# Shaping an antibody Fv against a DUF1653 protein

The target is a DUF1653 domain-containing protein from Veillonellaceae, or possibly one domain of it.

Target sequence: MKLQKNIRGENMEREMPKAGEVWRHFKGNCYLIIAAARHTETGEMYVVYKALYGTYEDYLRPLDMFMSEVDRVKYPDVKQKYRFEKTEKEE

The site combines strand residues, including Val22, Asn29, Cys30, Leu32, Ile34 and Lys50, with a loop running from Leu52 to Glu57.

Starting Fv: VH: QVQLVQSGAEVKKPGASVKVSCKASGYTFTDASIHWVRQAPGQGLEWMGYIKADSGNTKYAQNFQDRVTMTRDTSISTAYMELSRLRSDDTAVYYCARVPNKMSSKGLKIYWGQGTTVTVSS VL: DIVMSQSPSSLSASVGDRVTITCKSSQSDRLAPLLPFAIAWYQQKPGKSPKLLIYWGSRRASGVPDRFSGSGSGTDFTLTISSLQPEDFATYYCQQSLKGHTFGQGTKLEIK

Computed backbone of the complex, before any changes:
């Protein structure tokens, strides 16, 4: 069962992004999770995240898009399964 | 080898404008953002803003928003910072800094220009 | 705006000493736990441009000796030099990039 099909607590494959975590985009850059929030009118969950490079700007994306798999037709050679994957803390 | 070379020292009167240049070499100019940071004599560092070299998009620190303009010319790999309505407390060394748009496997390295001294006095 | 307050303002030390410089953030609400990855440390020698030492709170920048380390959480962040060398006498600045980009006021490290 893929997370993108049922994110609202019905998919247990991957935990939701938590504020303070660092996640890697499949193109190689890292992002700091700022928050997850619900859109008041649609009920859709969104993730706010910050680039840890360049300008350090904040971005917003629907949670299901953030948690989705890499498009294999568009990016056939990418090794990362998901568009964003949680990084492990270094010691 | 990455290098940022800034224009020479400037002396200005209150009310004038100054435009500092920052010529980049040793990397693909559009693969980074140029940040501007100033330092008044005997004081700390103050971030002024950035320009994305690829798009020309800018963001300015709140206290410079109405007086600063940052531009770039990709054909000569050069960024510019213009500060208008100068006052004596704008006397500082002005630095440009290159921050890459993508992290390398070797980690982050920021390259700085040598600084441009701007003196504002009557 | 996030204010970054450094202490001490100046410090005298000898070659071989372990030195610690601290930086405290005015961001104390529920967003404070986000700060660690948005913290950087810079070194600046007189008449020279700043040099990045530490980013993401604890990662050493390219070419920075391993005697430099960064740590901290919440609102309190620390730069440590484990065994001071002659070339380490400089002014040190912390920086946050969580909201805009603001620097601490600096800590001047002088030879004793």
């Amino acid at each position: 069962m893929k997370l993108q099909k049922n994110i609202r607590g019905e998919n247990m494959e991957r935990e939701m992004p938590k504020a303070g975590e660092v996640w890697r985009h499949f193109k190689g850059n890292c992002y700091l999770i700022i928050a997850a929030a619900r859109h008041t009118e649609t009920g859709e969950m969104y993730v706010v995240y910050k680039a840890l490079y360049g300008t350090y700007e904040d971005y917003l994306r629907p949670l299901d898009m953030f948690m989705s798999e890499v498009d294999r037709v568009k990016y056939p050679d990418v090794k990362q399964k998901y568009r964003f994957e949680k990084t492990e803390k270094e010691e | 080898q990455v290098q940022l070379v800034q224009s020479g020292a400037e002396v200005k009167k209150p009310g004038a404008s100054v435009k500092v240049s920052c010529k980049a070499s040793g990397y693909t100019f559009t693969d980074a953002s140029i940040h501007w940071v100033r330092q008044a004599p005997g004081q700390g560092l103050e971030w002024m803003g950035y320009i994305k070299a690829d798009s020309g998009n800018t963001k300015y620190a709140q206290n410079f928003q109405d007086r600063v303009t940052m531009t770039r010319d990709t054909s000569i790999s050069t960024a510019y910072m213009e500060l208008s309505r100068l006052r004596s407390d704008d006397t500082a060394v002005y630095y440009c800094a290159r921050v890459p748009n993508k992290m390398s496997s070797k980690g982050l390295k920021i390259y700085w220009g040598q600084g441009t001294t701007v003196t504002v006095s009557s | 705006d996030i204010v970054m307050s450094q202490s001490p303002s100046s410090l005298s030390a000898s070659v071989g000493d372990r030195v610690t410089i601290t930086c405290k953030s005015s961001q104390s609400d529920r967003l404070a736990p986000l700060l660690p990855f948005a913290i950087a440390w810079y070194q600046q020698k007189p008449g020279k441009s700043p040099k990045l030492l530490i980013y993401w709170g604890s990662r050493r920048a390219s070419g920075v000796p391993d005697r430099f380390s960064g740590s901290g959480s919440g609102t309190d962040f620390t730069l440590t030099i484990s065994s001071l060398q002659p070339e380490d006498f400089a002014t040190y600045y912390c920086q946050q990039s969580l909201k805009g980009h603001t620097f601490g006021q600096g800590t001047k490290l002088e030879i004793k």

Binder residues are marked VH or VL and numbered sequentially along each chain; unmarked residues belong to the target. All structures and binding effects here are computed predictions, not experimental findings. Each step makes one or more swaps in the template, the best design so far.

## The VH loops and the VL rim

Could VH K59Y weaken the interaction? The starting design has no reliable pose, so the lysine's partners are unknown.

Prediction: Unlikely; binding should stay similar. The variant cannot be placed reliably either, and the swap is dropped.

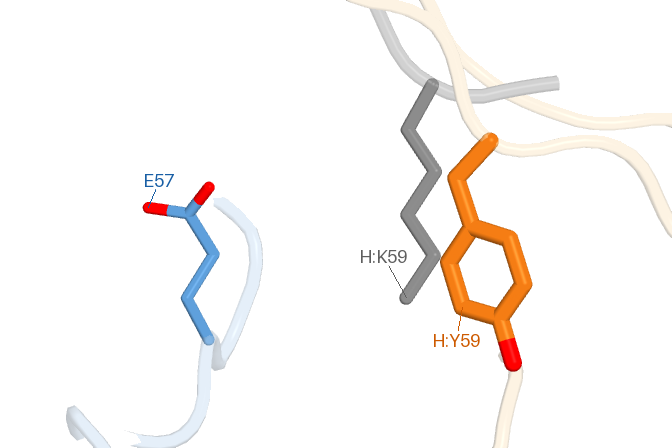
VH K59Y near Glu57, with the old side chain gray, the new one orange and target residues blue. In every panel, a dashed line is a polar contact in that particular model; the description keeps to bonds found in a majority of the models.

Which direction does affinity move with VH P100S, VL L34F and VL S97G, whose original contacts are also unknown?

Prediction: It stays about where it was. VH Ser100 forms a backbone hydrogen bond with Gly54, VL Phe34 rests on Ala19, Gly20 and Ile34, and VL Gly97 grazes Lys50 and Tyr56. These contacts bring no clear gain, so the template stands.

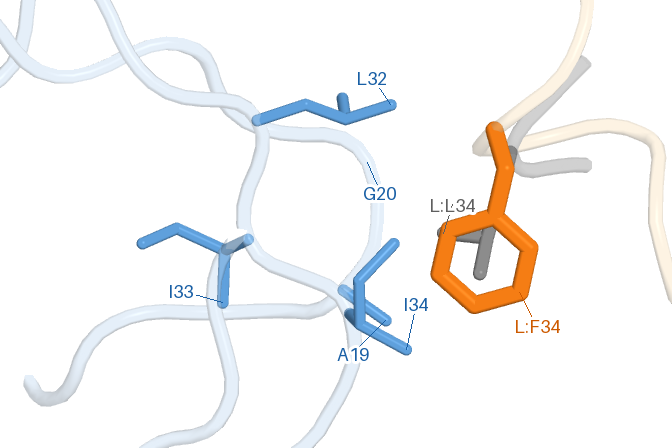
VL L34F beside Ala19, Gly20 and Ile34.

Would trading the still unplaced template for the variant with VH V99I and VL L98F improve binding?

Prediction: Yes, an improvement, and both swaps are kept. VH Ile99 meets Gly54, while VL Phe98 lies against Ile34 and Lys50 and hydrogen-bonds to Lys50 through its backbone. Larger hydrophobic side chains may fill the interface better, though neither swap can be credited alone.

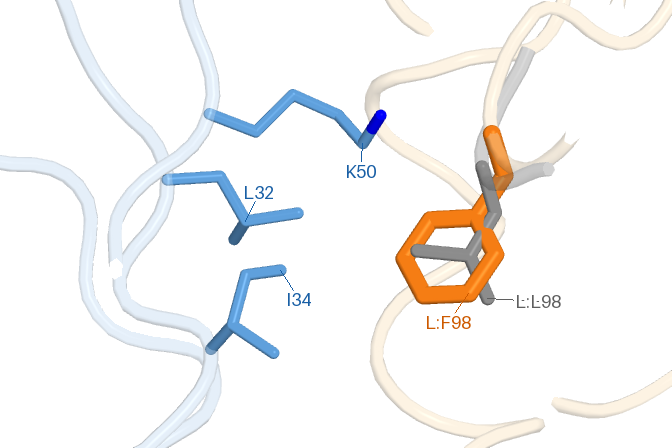
VL L98F beside Leu32, Ile34 and Lys50.

## The hydrophobic patches under VL

VL Leu34 touches Ala19 and Ile34, and VL Phe98 touches Ile34 and Lys50. Does VL L34I with VL F98P weaken binding?

Prediction: Yes, severely, and the pose becomes uncertain. Proline lacks both the aromatic ring and a backbone NH, while isoleucine changes the side chain's branching. Either could matter.

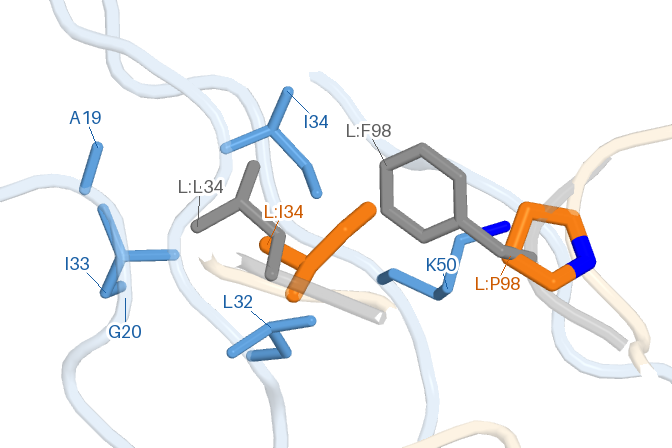
VL L34I and VL F98P laid onto the template's pose, near Ala19, Ile34 and Lys50.

Can VL R59T with VL F98G be regarded as beneficial? The arginine has no lasting partner, while the phenylalanine covers Ile34 and Lys50.

Prediction: No, the pair is detrimental and leaves no dependable pose. Glycine probably uncovers that patch and loosens the loop, although the threonine may contribute.

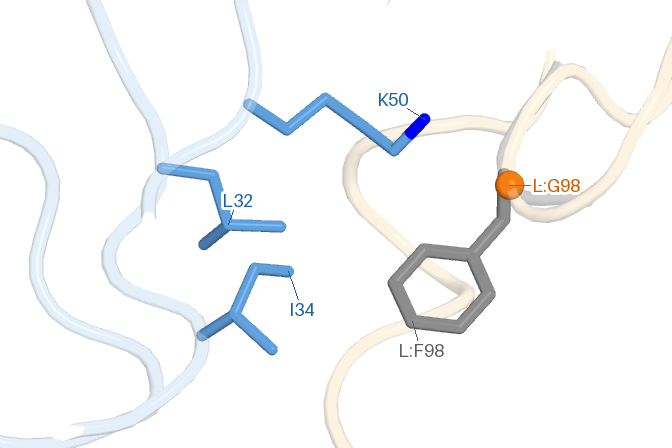
VL F98G beside Leu32, Ile34 and Lys50.

VH Lys52 touches Thr55 and forms a salt bridge with Glu57; VL Leu34 sits on Ala19 and Ile34. Can you tell whether VH K52N with VL L34W damages the interface?

Prediction: Yes, binding likely suffers, and the placement turns doubtful. Asparagine cannot supply the positive charge, and tryptophan may crowd the leucine's space.

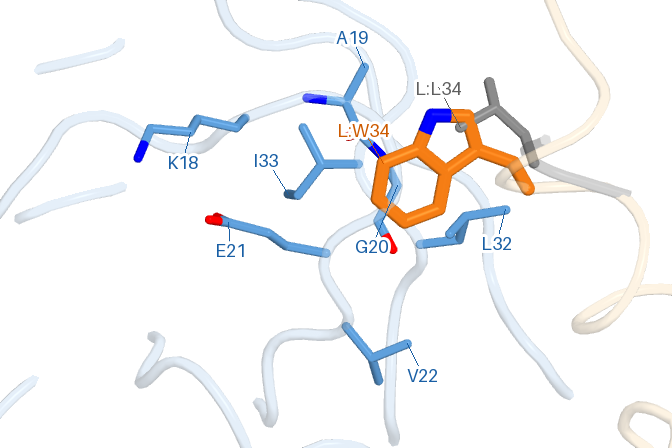
VL L34W laid onto the template's pose, near Ala19, Gly20, Val22 and Leu32.

Could VL L34I alone, at the contact with Ala19 and Ile34, weaken the interaction?

Prediction: Yes, it likely weakens it greatly, with no settled pose. Isoleucine is as large and oily as leucine but branches next to the backbone, so shape seems to matter. This swap could by itself account for the earlier loss alongside VL F98P.

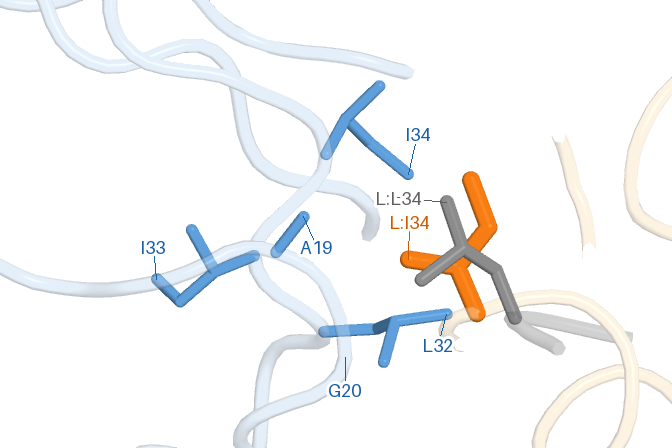
VL L34I beside Ala19, Leu32 and Ile34.

VH Tyr50 touches Thr55 and hydrogen-bonds to Glu57. VL Leu34 meets Ala19 and Ile34, and VL Trp56 covers Cys30 and Leu52, bonding to the Leu52 backbone. Which way does affinity move with VH Y50T, VL L34M and VL W56Y?

Prediction: Downward, and the pose is unclear. The smaller threonine and tyrosine may fall short of the old partners, but the three effects cannot be separated.

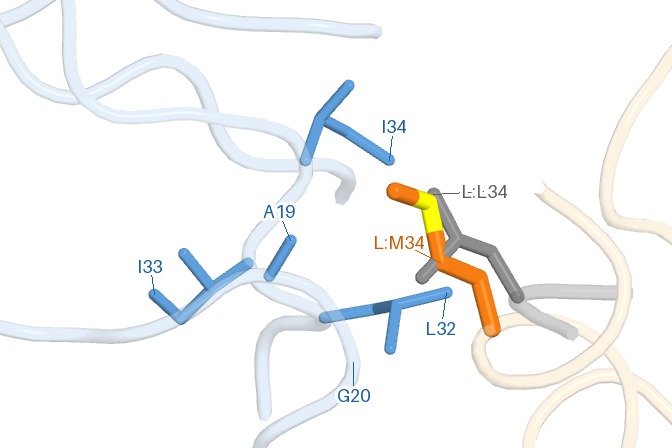
VL L34M beside Ala19, Gly20 and Ile34.

The VH Asn101 backbone bonds to Asn29, VL Trp56 lies on Cys30 and Leu52, and VL Arg59 has no steady partner. Would adopting VH N101V, VL W56R and VL R59H improve on the template?

Prediction: No, a major setback, without a trustworthy pose. Putting a charge on a hydrophobic patch is one plausible cause.

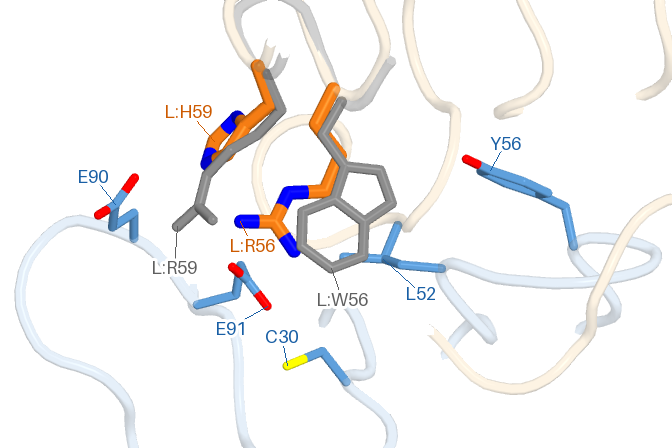
VL W56R and VL R59H laid onto the template's pose, near Cys30, Leu52, Tyr56 and Glu90.

Does VL W56R alone, replacing the ring over Cys30 and Leu52, weaken binding?

Prediction: Yes, it does, and the pose is again unresolved. Flexible, charged arginine probably cannot reproduce the broad indole surface. The loss is smaller than in the previous step, suggesting that at least one of the other swaps there also hurts.

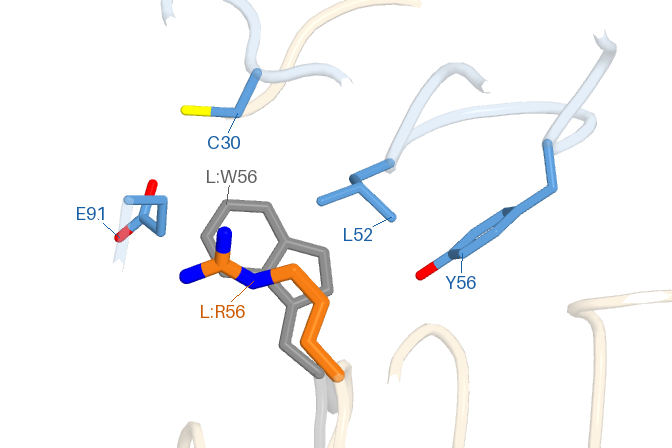
VL W56R laid onto the template's pose, near Cys30, Leu52 and Tyr56.

## CDR-H3 and the target backbone

VH Met103 only brushes Asn29 and Tyr53. Can VH M103N be regarded as beneficial?

Prediction: Yes, highly beneficial, and it joins the template. VH Asn103 hydrogen-bonds to the backbones of Cys30 and Leu52, and its own backbone bonds to Asn29. A short amide seems well suited to these exposed polar groups. Elsewhere, VH His35 and VH Pro100 gain bonds to the Gly54 backbone, and VH Lys52 settles against Glu57, which loses its bond with VH Tyr50.

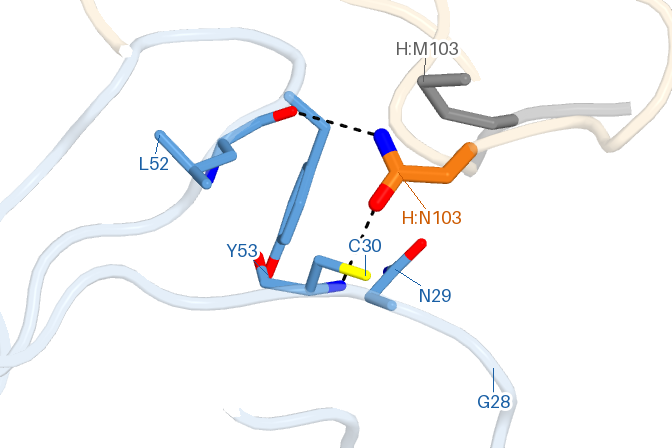
VH M103N beside Asn29, Cys30, Leu52 and Tyr53.

Can you tell whether VH N103T, at this link to Asn29, Cys30 and Leu52, damages the interface?

Prediction: Yes, binding likely suffers. Threonine keeps the bonds to Asn29 and Cys30 but loses Leu52, probably because its shorter side chain cannot bridge both stretches of backbone.

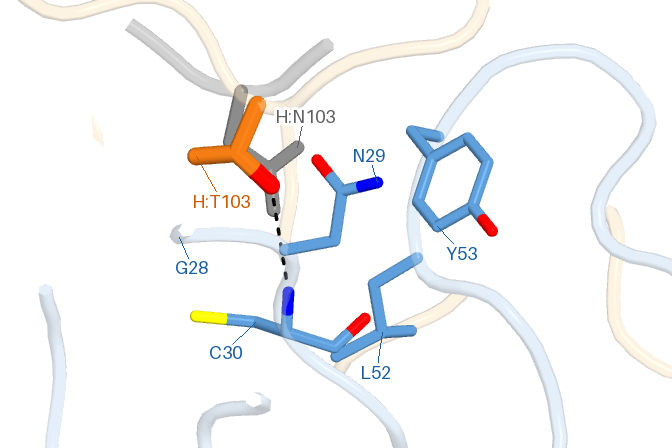
VH N103T beside Asn29, Cys30 and Leu52.

## CDR-L1 and the VH contacts around Gly54

VL Phe37 rests on Val22 and Leu52. Could VL F37W weaken the interaction?

Prediction: Unlikely; it should strengthen it, and the swap is kept. VL Trp37 retains both partners and also reaches Leu32, which may explain the gain. Neighbouring VL Ala38 now meets Tyr56.

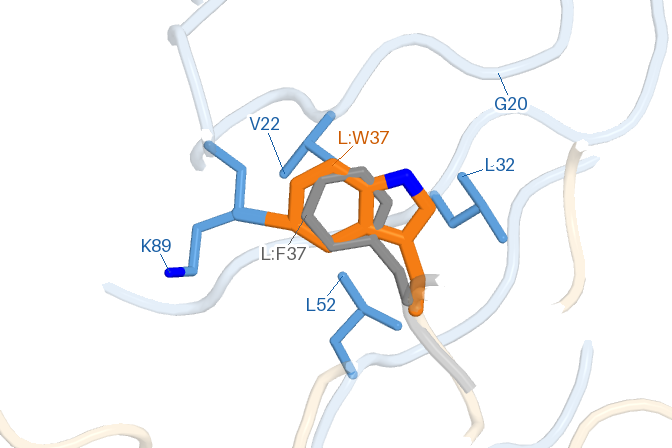
VL F37W beside Val22, Leu32 and Leu52.

VL Ala38 touches Tyr56, while VL Arg30 and VL Leu35 make no persistent contact. Where does affinity go with VL R30H, VL L35I and VL A38L?

Prediction: Upward, and all three carry forward. VL Leu38 spans Lys50, Leu52 and Tyr56, while the other two still lack stable partners. The added hydrophobic packing is the likeliest reason, though it is not tested alone. VL His101 also gains contact with Tyr56 but loses its bond to the Thr55 backbone, and VL Trp56 loses a bond to Tyr56.

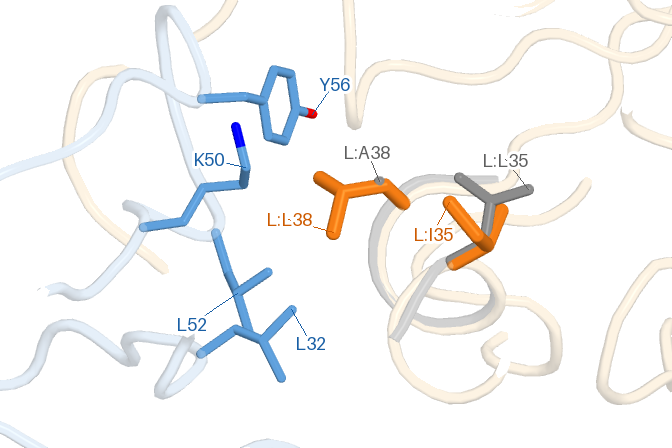
VL A38L and VL L35I with Leu32, Lys50, Leu52 and Tyr56.

VH Ser33 sits against Gly54, and VL Arg59 now skims Glu90. Would switching to the variant with VH S33R and VL R59W improve binding?

Prediction: No, a large setback, with no credible pose. Arginine may be too bulky so close to the target loop, but the tryptophan could share the blame.

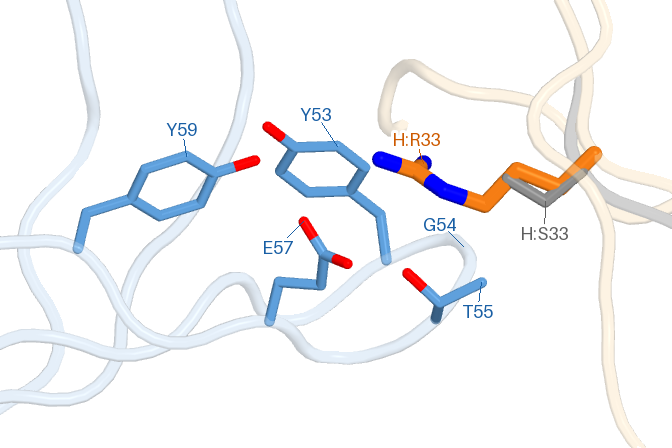
VH S33R beside Tyr53, Gly54, Thr55 and Glu57.

VH Pro100 bonds to Gly54, backbone to backbone. Does VH P100L weaken binding?

Prediction: Yes, it does. That bond survives, and VH Asn103 gains packing against Asn29 and Tyr53, but VH Asn101 loses its bond to Asn29 and VH Lys52 its packing against Glu57. Proline may help hold the loop's shape in this template, although the earlier combination containing serine shows no cost in the starting design.

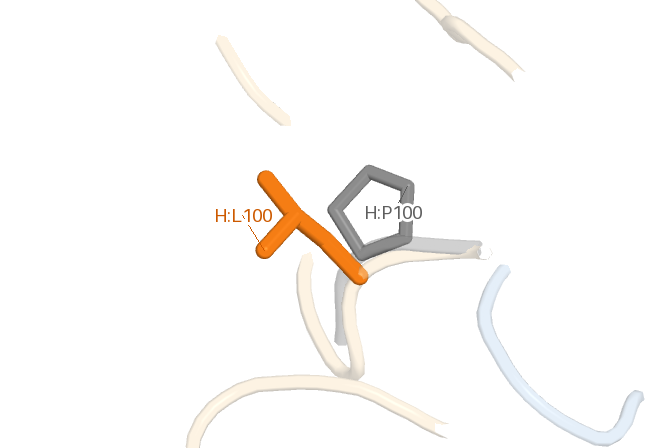
VH P100L, with no target residue near enough to draw.

VL Trp37 covers Val22, Leu32 and Leu52. Can VL W37I be regarded as beneficial?

Prediction: No, it is about neutral, so tryptophan stays. VL Ile37 touches only Leu32. VL Leu38 trades Leu52 for Leu32, VL Leu34 loses Gly20 and Leu32, and VL His101 regains its bond to Thr55. Reaching Leu32, which phenylalanine misses, may count for more here than ring size.

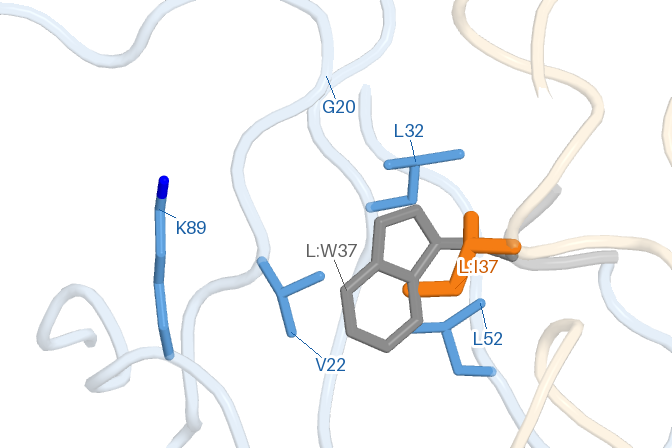
VL W37I beside Val22, Leu32 and Leu52.

## The whole interface

The best design carries VH V99I and M103N with VL R30H, L35I, F37W, A38L and L98F. It has a confidently modelled interface and is predicted to bind far better than the start.

Final Fv: VH: QVQLVQSGAEVKKPGASVKVSCKASGYTFTDASIHWVRQAPGQGLEWMGYIKADSGNTKYAQNFQDRVTMTRDTSISTAYMELSRLRSDDTAVYYCARIPNKNSSKGLKIYWGQGTTVTVSS VL: DIVMSQSPSSLSASVGDRVTITCKSSQSDHLAPLIPWLIAWYQQKPGKSPKLLIYWGSRRASGVPDRFSGSGSGTDFTLTISSLQPEDFATYYCQQSFKGHTFGQGTKLEIK

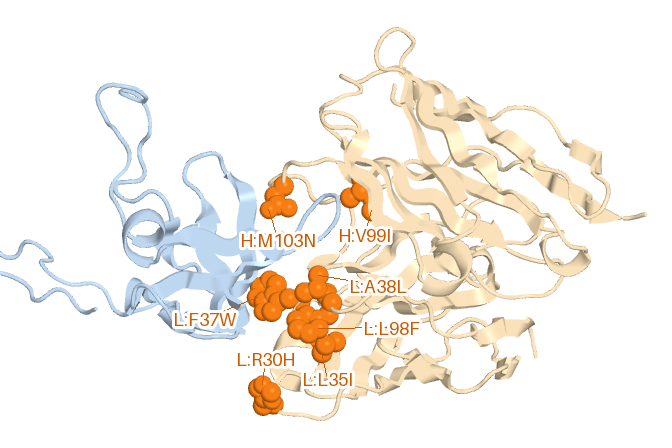
The final complex, with the target pale blue, the binder pale orange and side chains that differ from the start as orange spheres.

What does this target want from a binder?

The predictions favor a polar anchor beside a broad hydrophobic surface. At VH 103 they favor asparagine, whose amide can bridge the Cys30 and Leu52 backbones. Around Gly54 they keep a small VH Ser33 alongside VH His35, VH Ile99 and a rigid VH Pro100, with VH Tyr50 on Thr55 and a positive VH Lys52 facing Glu57.

On VL, they favor leucine at 34, tryptophan at 56, and tryptophan or isoleucine at 37 to reach Leu32. VL Leu38 and VL Phe98 complete the packing around Lys50, though their support comes from combined swaps.

Single swaps argue against isoleucine at VL 34, arginine at VL 56, threonine at VH 103 and leucine at VH 100. With less certainty, the predictions also discourage bulk at VH 33, removing the charge at VH 52 and losing the ring at VL 98.